Tuning a two-helix minibinder against a mycobacterial polyketide cyclase family protein

The surface covered by the binder was a largely hydrophobic patch formed by helices from the two ends of the target chain, bordered by loops and by several basic side chains. It belonged to a Mycobacteriaceae protein of the polyketide cyclase / dehydrase and lipid transport family. Nothing was measured experimentally, and all structures and binding effects were computational predictions.

Target sequence: MSINVMRGAVAIALLYAARRFYRNWGTTKEECQMHVPGDGVISEPADVTTEGIWIDAPPSAVWPWLVQRLVQMRRDGAGFYASQGHQKTESTRPEWQHLAVGDTVRLTPGDAGCVLSVVELLEQQAIVLRTNRSGAWDATCTLHLVPHWQDRCRLLVRTRIRLAHPGAIVITELVGAPRALAVRHFLKGIKQRAESAYQAEVSSEASDAATEMAAPHQLH

Starting binder, 64 residues: SKSKEFLKALLKIIKSDISTIEEIIRDASDSDDGDGIDKRDLILARIILKASKSIQQILKELLQ

Folding the sequences together gives this model.
């Protein structure tokens, strides 16, 4: 066996092991088994993953950041993970809040052809994306916000994949670990921005309230 | 012919994966530790990057 064949076998084994290690990153068994909007779109998936993260902000505070990120992904050079760390967007913009069923979202930059369509949109709850069925597989990707208490939520990403051909499993094995990293990076980016904006809002409101209570005594 | 088209498709996917991982590593490295950069995640990302680059090199050699 040549050195290049051995190096290839080792690399494939590492990617396979990494995919197994990163599978369902940041979620519980209960979350992996729960019903998520869009589960019915693909009835018998060959593969299902659920990744998740805690966000210390309510769904109403997180939702604008999700919508804005997907609108950015429709534009060239703003793929799923591109430019997120280089440009720290400090606020949501009203012009980037318009997402509708039928809109398309590009997951990869350039002409790679990985384009998803919005097939379901439940305000502050879920965005369901689906591949066009022209490729080697049919898949959904659901972004789901699950509220917890008044000021926290879980952001879940569930992917359900049906393979059009048995050979497409090779592609799934090769992209699994990189995709899990991309999803984790996306989740952390949303968390960071939403929590920072929400905490600033809460702190401003608390400071205003404290000033009002003190001010009445001074305004006599 | 079909084999070469399959290898070209794999090469495009791996090239995209490498670009993605490099950007993730860059973004995580540029962010200070204030927002929970997981150094364990960076180590694993670099391992995945090295493996992906090895596959890329092999695919390039197979396609000339």
């Amino acid at each position: 066996m040549s050195i290049n064949v051995m190096r290839g076998a080792v690399a494939i084994a590492l990617l396979y092991a990494a995919r197994r290690f990163y599978r369902n990153w940041g979620t519980t068994k209960e979350e992996c088994q729960m019903h998520v909007p869009g589960d019915g779109v693909i009835s018998e998936p060959a593969d299902v993953t659920t990744e998740g993260i805690w966000i210390d902000a309510p769904p109403s505070a997180v939702w604008p950041w999700l919508v804005q990120r997907l609108v950015q992904m429709r534009r060239d050079g703003a793929g799923f993970y591109a430019s997120q760390g280089h440009q720290k967007t400090e606020s949501t913009r009203p012009e980037w809040q318009h997402l509708a069923v039928g809109d398309t979202v590009r997951l990869t930059p350039g002409d790679a052809g990985c384009v998803l369509s919005v097939v379901e949109l439940l305000e502050q709850q879920a965005i369901v994306l689906r591949t066009n069925r022209s490729g080697a597989w049919d898949a959904t990707c659901t972004l789901h916000l699950v509220p917890h208490w008044q000021d926290r939520c879980r952001l879940l990403v569930r992917t359900r994949i049906r393979l059009a051909h048995p050979g497409a499993i090779v592609i799934t094995e090769l992209v699994g670990a990189p995709r899990a990293l991309a999803v984790r990076h996306f989740l952390k980016g949303i968390k960071q921005r939403a929590e920072s904006a929400y905490q600033a809002e809460v702190s401003s409101e608390a400071s205003d309230a404290a000033t009002e209570m003190a001010a009445p005594h001074q305004l006599h | 012919s079909k084999s070469k088209e399959f290898l070209k498709a794999l090469l495009k996917i791996i090239k995209s994966d490498i670009s993605t991982i490099e950007e993730i590593i860059r973004d995580a490295s540029d962010s200070d530790d204030g927002d929970g950069i997981d150094k364990r995640d960076l180590i694993l990302a670099r391992i995945i990057l090295k493996a992906s680059k090895s596959i890329q090199q092999i695919l390039k050699e197979l396609l000339q």

On the binder's first helix, L10 and I14 lay against target L174, I13 against target I171, and I21 against target P178. On the second, L44 met target F21 and Y22, while I48, A51 and I55 followed the target's N-terminal helix. An aspartate-rich loop joined the two binder helices. Each candidate was made from the best design so far, called the parent sequence, and compared with it.

The first candidate carried D35N, at a binder loop position that rested against target Q192. By the model, it was about as likely to bind as the parent sequence. N35 only grazed target G85, G189 and R193, while binder I37 gained a contact with target R184. Removing the charge while keeping the shape seemed to offer little, and the mutation was not kept.

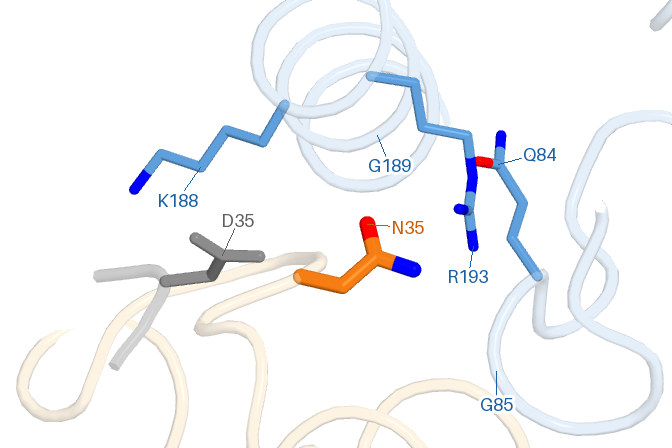
D35N near target G85, G189 and R193, with the old binder laid onto the new pose, the old side chain gray, the new one orange and target residues blue. Only one of the repeated predictions is pictured each time, with dashes for its possible hydrogen bonds; the text goes by what most predictions agree on, which may be fewer bonds.

The mutation D17E lengthened an acidic side chain on the first helix that touched target P178. The predicted likelihood of binding hardly moved. E17 reached target V175 as well as P178, binder E23 met target S83, and binder D35 formed a backbone hydrogen bond with target Q192. These added contacts brought no evident advantage, so the parent sequence stood.

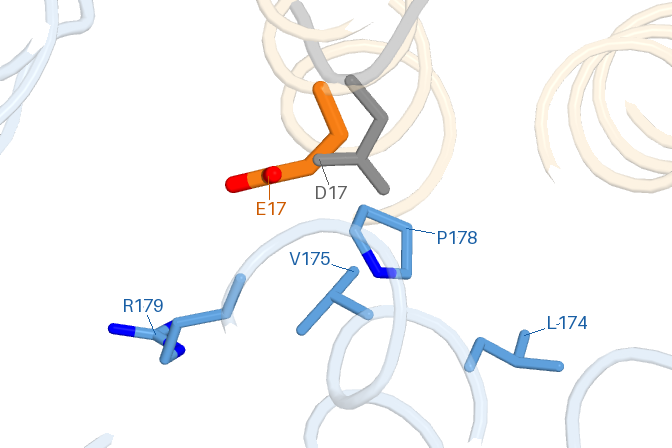
D17E beside target L174, V175, P178 and R179.

In S16L+G36A, the original serine lay at the edge of contact with target T108, and the loop glycine brushed target K188. The model left this candidate about equally likely to bind. L16 settled against T108, and A36 made a backbone hydrogen bond with K188. Binder D41 gained contacts with target Y22 and R184, but binder A45 lost target L181. Gains and losses may have offset each other, and neither mutation was carried forward.

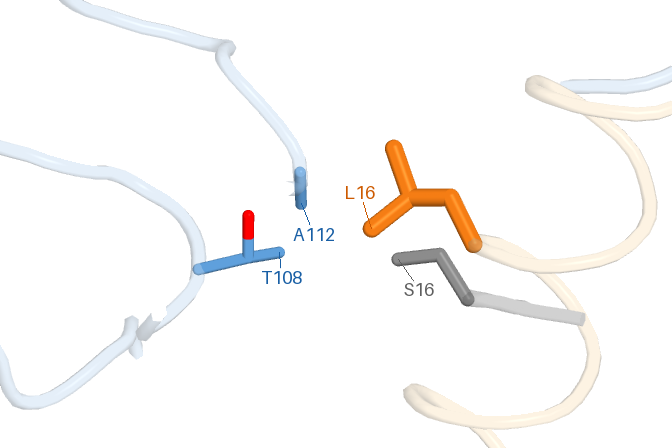
S16L beside target T108 and A112.

The candidate D17N+D41G replaced two binder aspartates: D17, next to target P178, and D41, which touched target W25 and formed a salt bridge with target K188. It was less likely to bind, by the model, and was dropped. N17 still met P178, but G41 held no lasting contact, and binder D35 parted from target Q192. The lost salt bridge and the flexibility of glycine in a helix were plausible causes, although the paired mutations could not be judged separately.

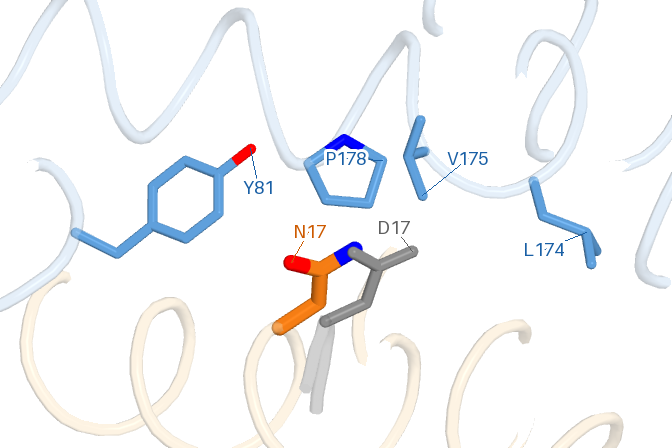
D17N with target Y81, L174, V175 and P178.

With E23Y, an aromatic ring replaced a first-helix glutamate that only skimmed target Y81, A82 and S83. By the model, this candidate was more likely to bind. Y23 lay against Y81, and on the other helix binder D41 gained a hydrogen bond to target Y22 and a salt bridge with target R184. The ring probably covered the target loop better than a flexible, charged side chain had, and the changes around D41 may also have helped. This candidate became the parent sequence.

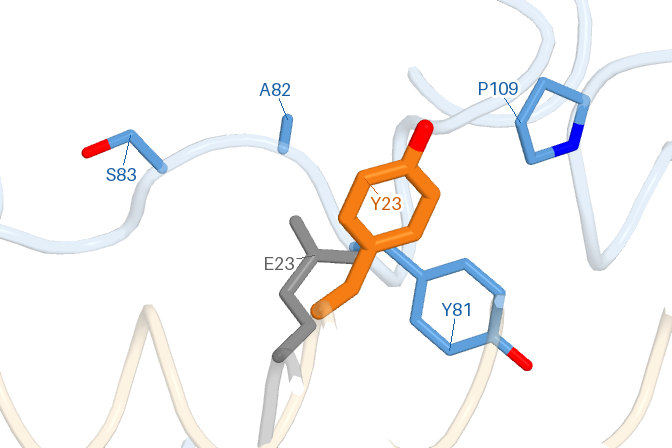
E23Y with target Y81, A82, S83 and P109.

The mutation K12R exchanged one basic residue for another where the binder made glancing contact with target A112. Binding was predicted to be about as likely as before. R12 remained just as peripheral, apparently finding no partner for its guanidinium group, and lysine was retained.

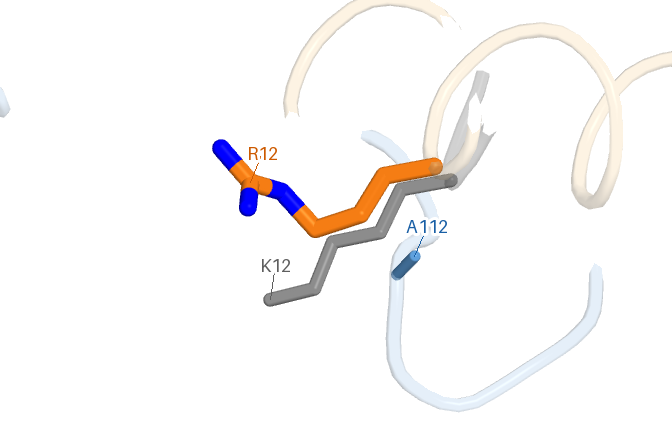
K12R near target A112.

On the second helix, A51M enlarged a side chain that sat among target A11, L14 and L15. The candidate was less likely to bind, according to the model. M51 touched the same residues, but binder I55 lost target I12, and binder D41 shifted toward target W25, giving up its hydrogen bond to Y22 and its close packing with R184. The bulkier side chain may have wedged apart helices that alanine had allowed to lie close together. Alanine stayed.

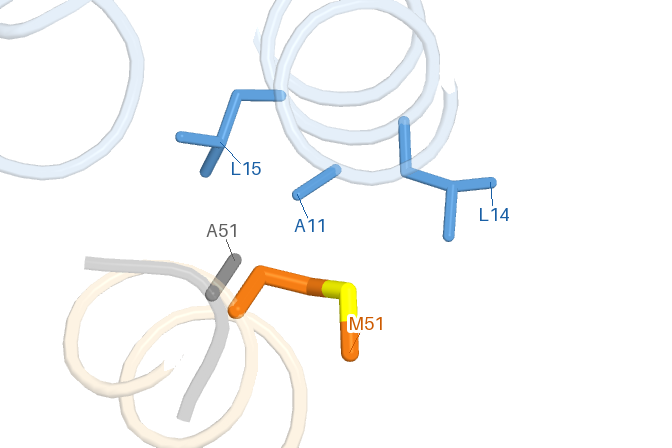
A51M among target A11, L14 and L15.

The mutation D41A removed a carboxylate that, in the parent sequence, formed a hydrogen bond with target Y22 and salt bridges with target R184 and K188. By the model, the result was far less likely to bind, and it was discarded. A41 touched only target W25, and binder I55 again lost target I12. As a single mutation, it pointed directly to position 41, where a methyl group presumably could not replace an acid facing a basic patch.

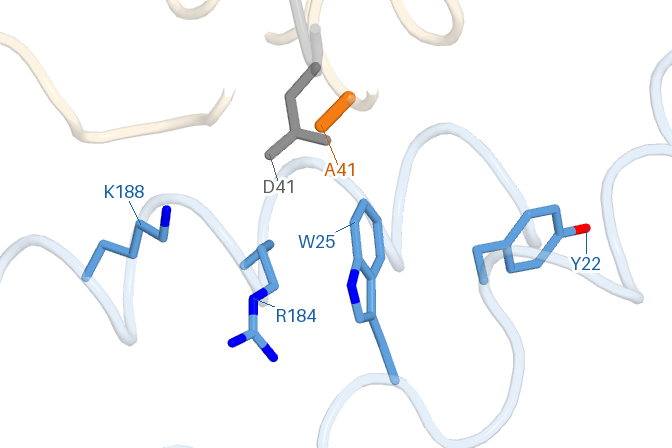
D41A with target Y22, W25, R184 and K188.

In the loop, D35S replaced an aspartate that by then touched target Q192 and formed salt bridges with target K88 and R193. The model made this candidate more likely to bind. S35 kept the Q192 contact and formed a backbone-to-backbone hydrogen bond with target G189. Exposed salt bridges often contribute little, and the smaller residue may have let the main chain approach more closely. Asparagine had made no clear difference in an earlier background, which suggested that losing the charge was not the whole explanation. The parent sequence now carried E23Y+D35S.

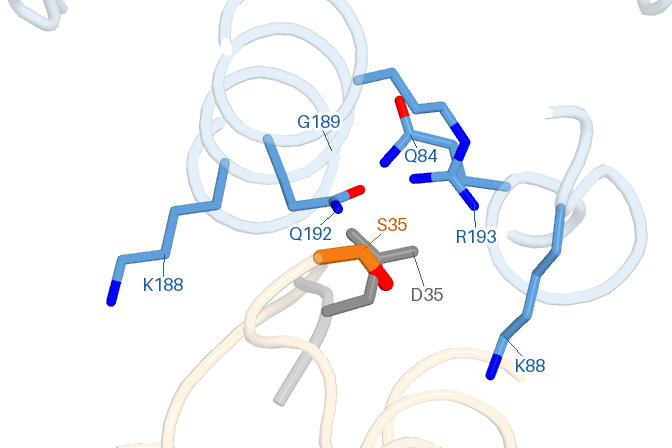
D35S with target K88, G189, Q192 and R193.

Near the end of the first helix, D27H altered a residue that lay against target H185. This candidate was far less likely to bind, by the model. H27 met target Q84 instead, binder S35 lost target G189 and Q192, and binder I37 lost target R184. The larger ring probably did not fit where the aspartate had, and so displaced the neighboring binder loop. The parent sequence kept D27.

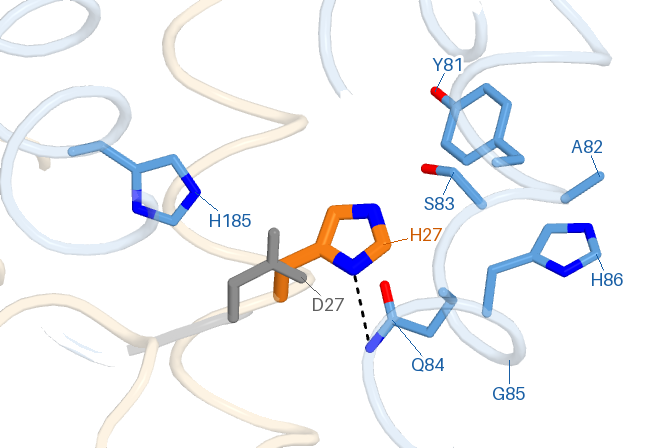
D27H with target Q84, G85, H86 and H185.

The pair T20S+I55S shortened a side chain on each binder helix. T20 had touched target Y81, and I55 had nestled among target A11, I12, L15 and L174. In the prediction, binding became far less likely, and both mutations were set aside. The serines scarcely reached those partners, binder L10 lost target V170, and binder I37 lost its contact with target R184 and its hydrogen bond to target H185. Placing a small polar residue in the hydrophobic site around position 55 seemed a likely cause, but a contribution from T20S could not be excluded.

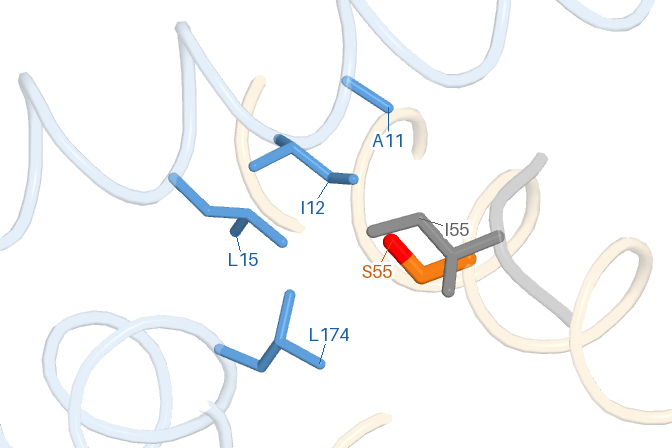
I55S with target A11, I12, L15 and L174.

The candidate D17N+D41P changed the aspartate beside target P178 together with the one paired with target R184. By the model, it was far less likely to bind and was not kept. N17 stayed against P178, whereas P41 merely brushed target Y22. Binder K12 and Y23 gained contacts with target A112 and Q84, respectively, but the binder loop lost contacts with target R184, G189 and Q192. Proline lacks the charge and can distort a helix, so the result fitted the other substitutions at position 41, although D17N was never tested alone.

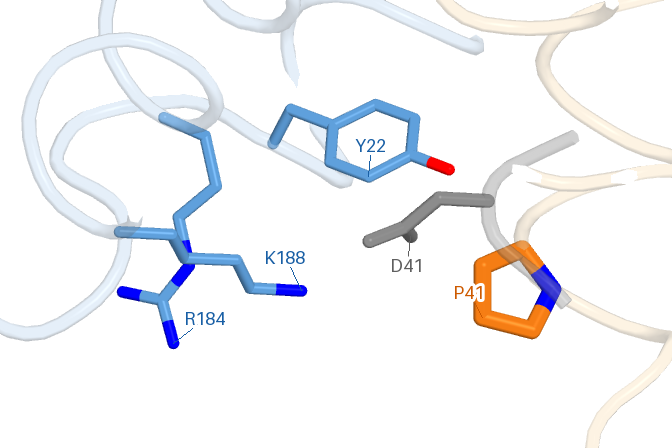
D41P with target Y22, R184 and K188.

The single mutation D17P placed proline in the middle of the first helix, where aspartate had contacted target P178. The candidate was less likely to bind, by the model. P17 touched both V175 and P178 of the target, but the backbone hydrogen bonds from binder S35 to target G189 and from binder I37 to target H185 disappeared. Since glutamate had been tolerated here, proline's missing amide hydrogen and constrained backbone may have disturbed the helix and the loop beyond it. The parent sequence was unchanged.

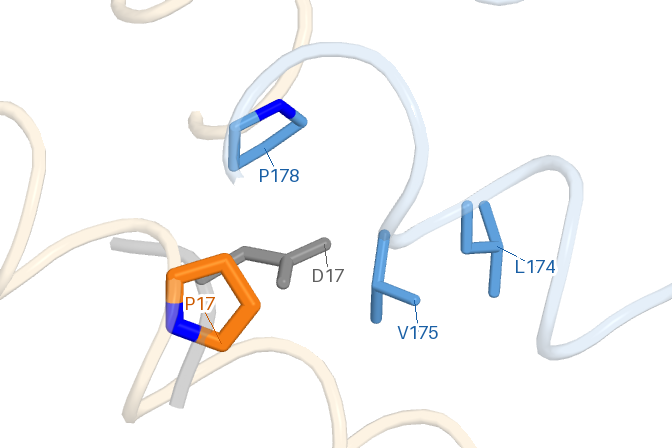
D17P beside target L174, V175 and P178.

In A9E+I48V, the alanine had no persistent contact with the target, while the isoleucine lay among target A18, A177, P178 and L181. The model found this candidate more likely to bind. E9 formed hydrogen bonds with target S134 and the backbone of target A136, and binder F6 also came against A136. V48 lost A18 but kept the other partners. The glutamate may have anchored the first helix to a target loop while valine preserved most of the hydrophobic fit, but neither could be credited alone. Both entered the parent sequence.

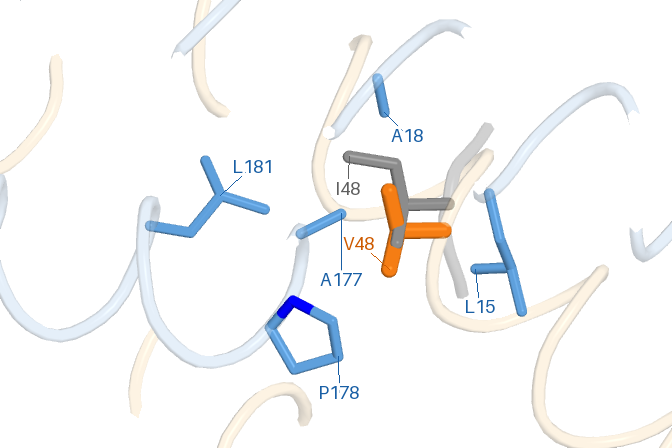
I48V with target L15, A18, A177, P178 and L181.

The mutation L10R replaced a first-helix leucine that rested on target V170 and L174. By the model, the candidate was far less likely to bind, and leucine was retained. R10 moved to target I171, binder F6 lost target A136 and V170, and binder E9 no longer lay against A136. New contacts from binder Y23 to target H185 and binder D41 to target W25 did not compensate. A charged group was probably costly on this nonpolar surface and unsettled the start of the helix.

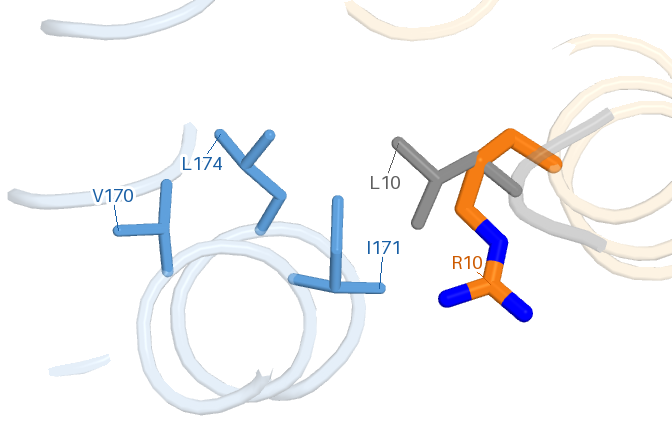
L10R with target V170, I171 and L174.

The best design overall was A9E+E23Y+D35S+I48V. By the model, it was far more likely to bind than the starting binder, and its interface was predicted with confidence.

Final binder: SKSKEFLKELLKIIKSDISTIEYIIRDASDSDDGSGIDKRDLILARIVLKASKSIQQILKELLQ

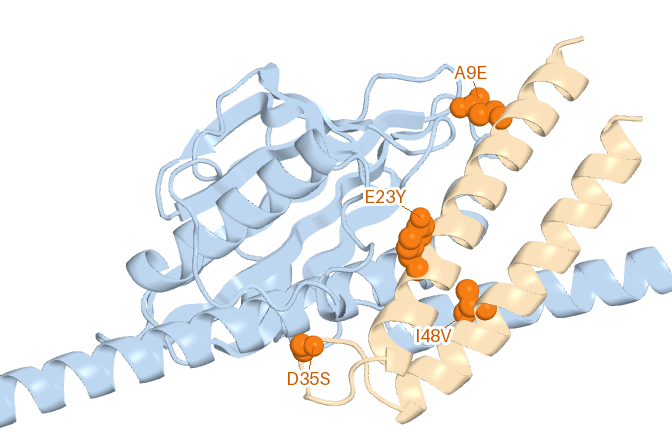
The whole final complex, with the target pale blue, the binder pale orange and the side chains that differ from the start shown as orange spheres.

For this target, the predictions favored a hydrophobic center with polar anchors around it. On the binder, that meant sizable nonpolar side chains at positions 10 and 55, a small one at 51, and a branched aliphatic residue at 48. Binder F6, I13, I21, I24 and L44 completed the nonpolar face but were never varied. Around it, the model preferred aspartate at 41, facing target Y22 and R184, and aspartate at 27, beside target H185. It also favored tyrosine at 23, serine at loop position 35, and glutamate at 9 when paired with valine at 48. Conservative exchanges at 12 and 17 made little difference. The predictions argued against arginine at 10, extra bulk at 27 or 51, serines at 20 and 55 together, proline within the helices, and loss of the acid at 41.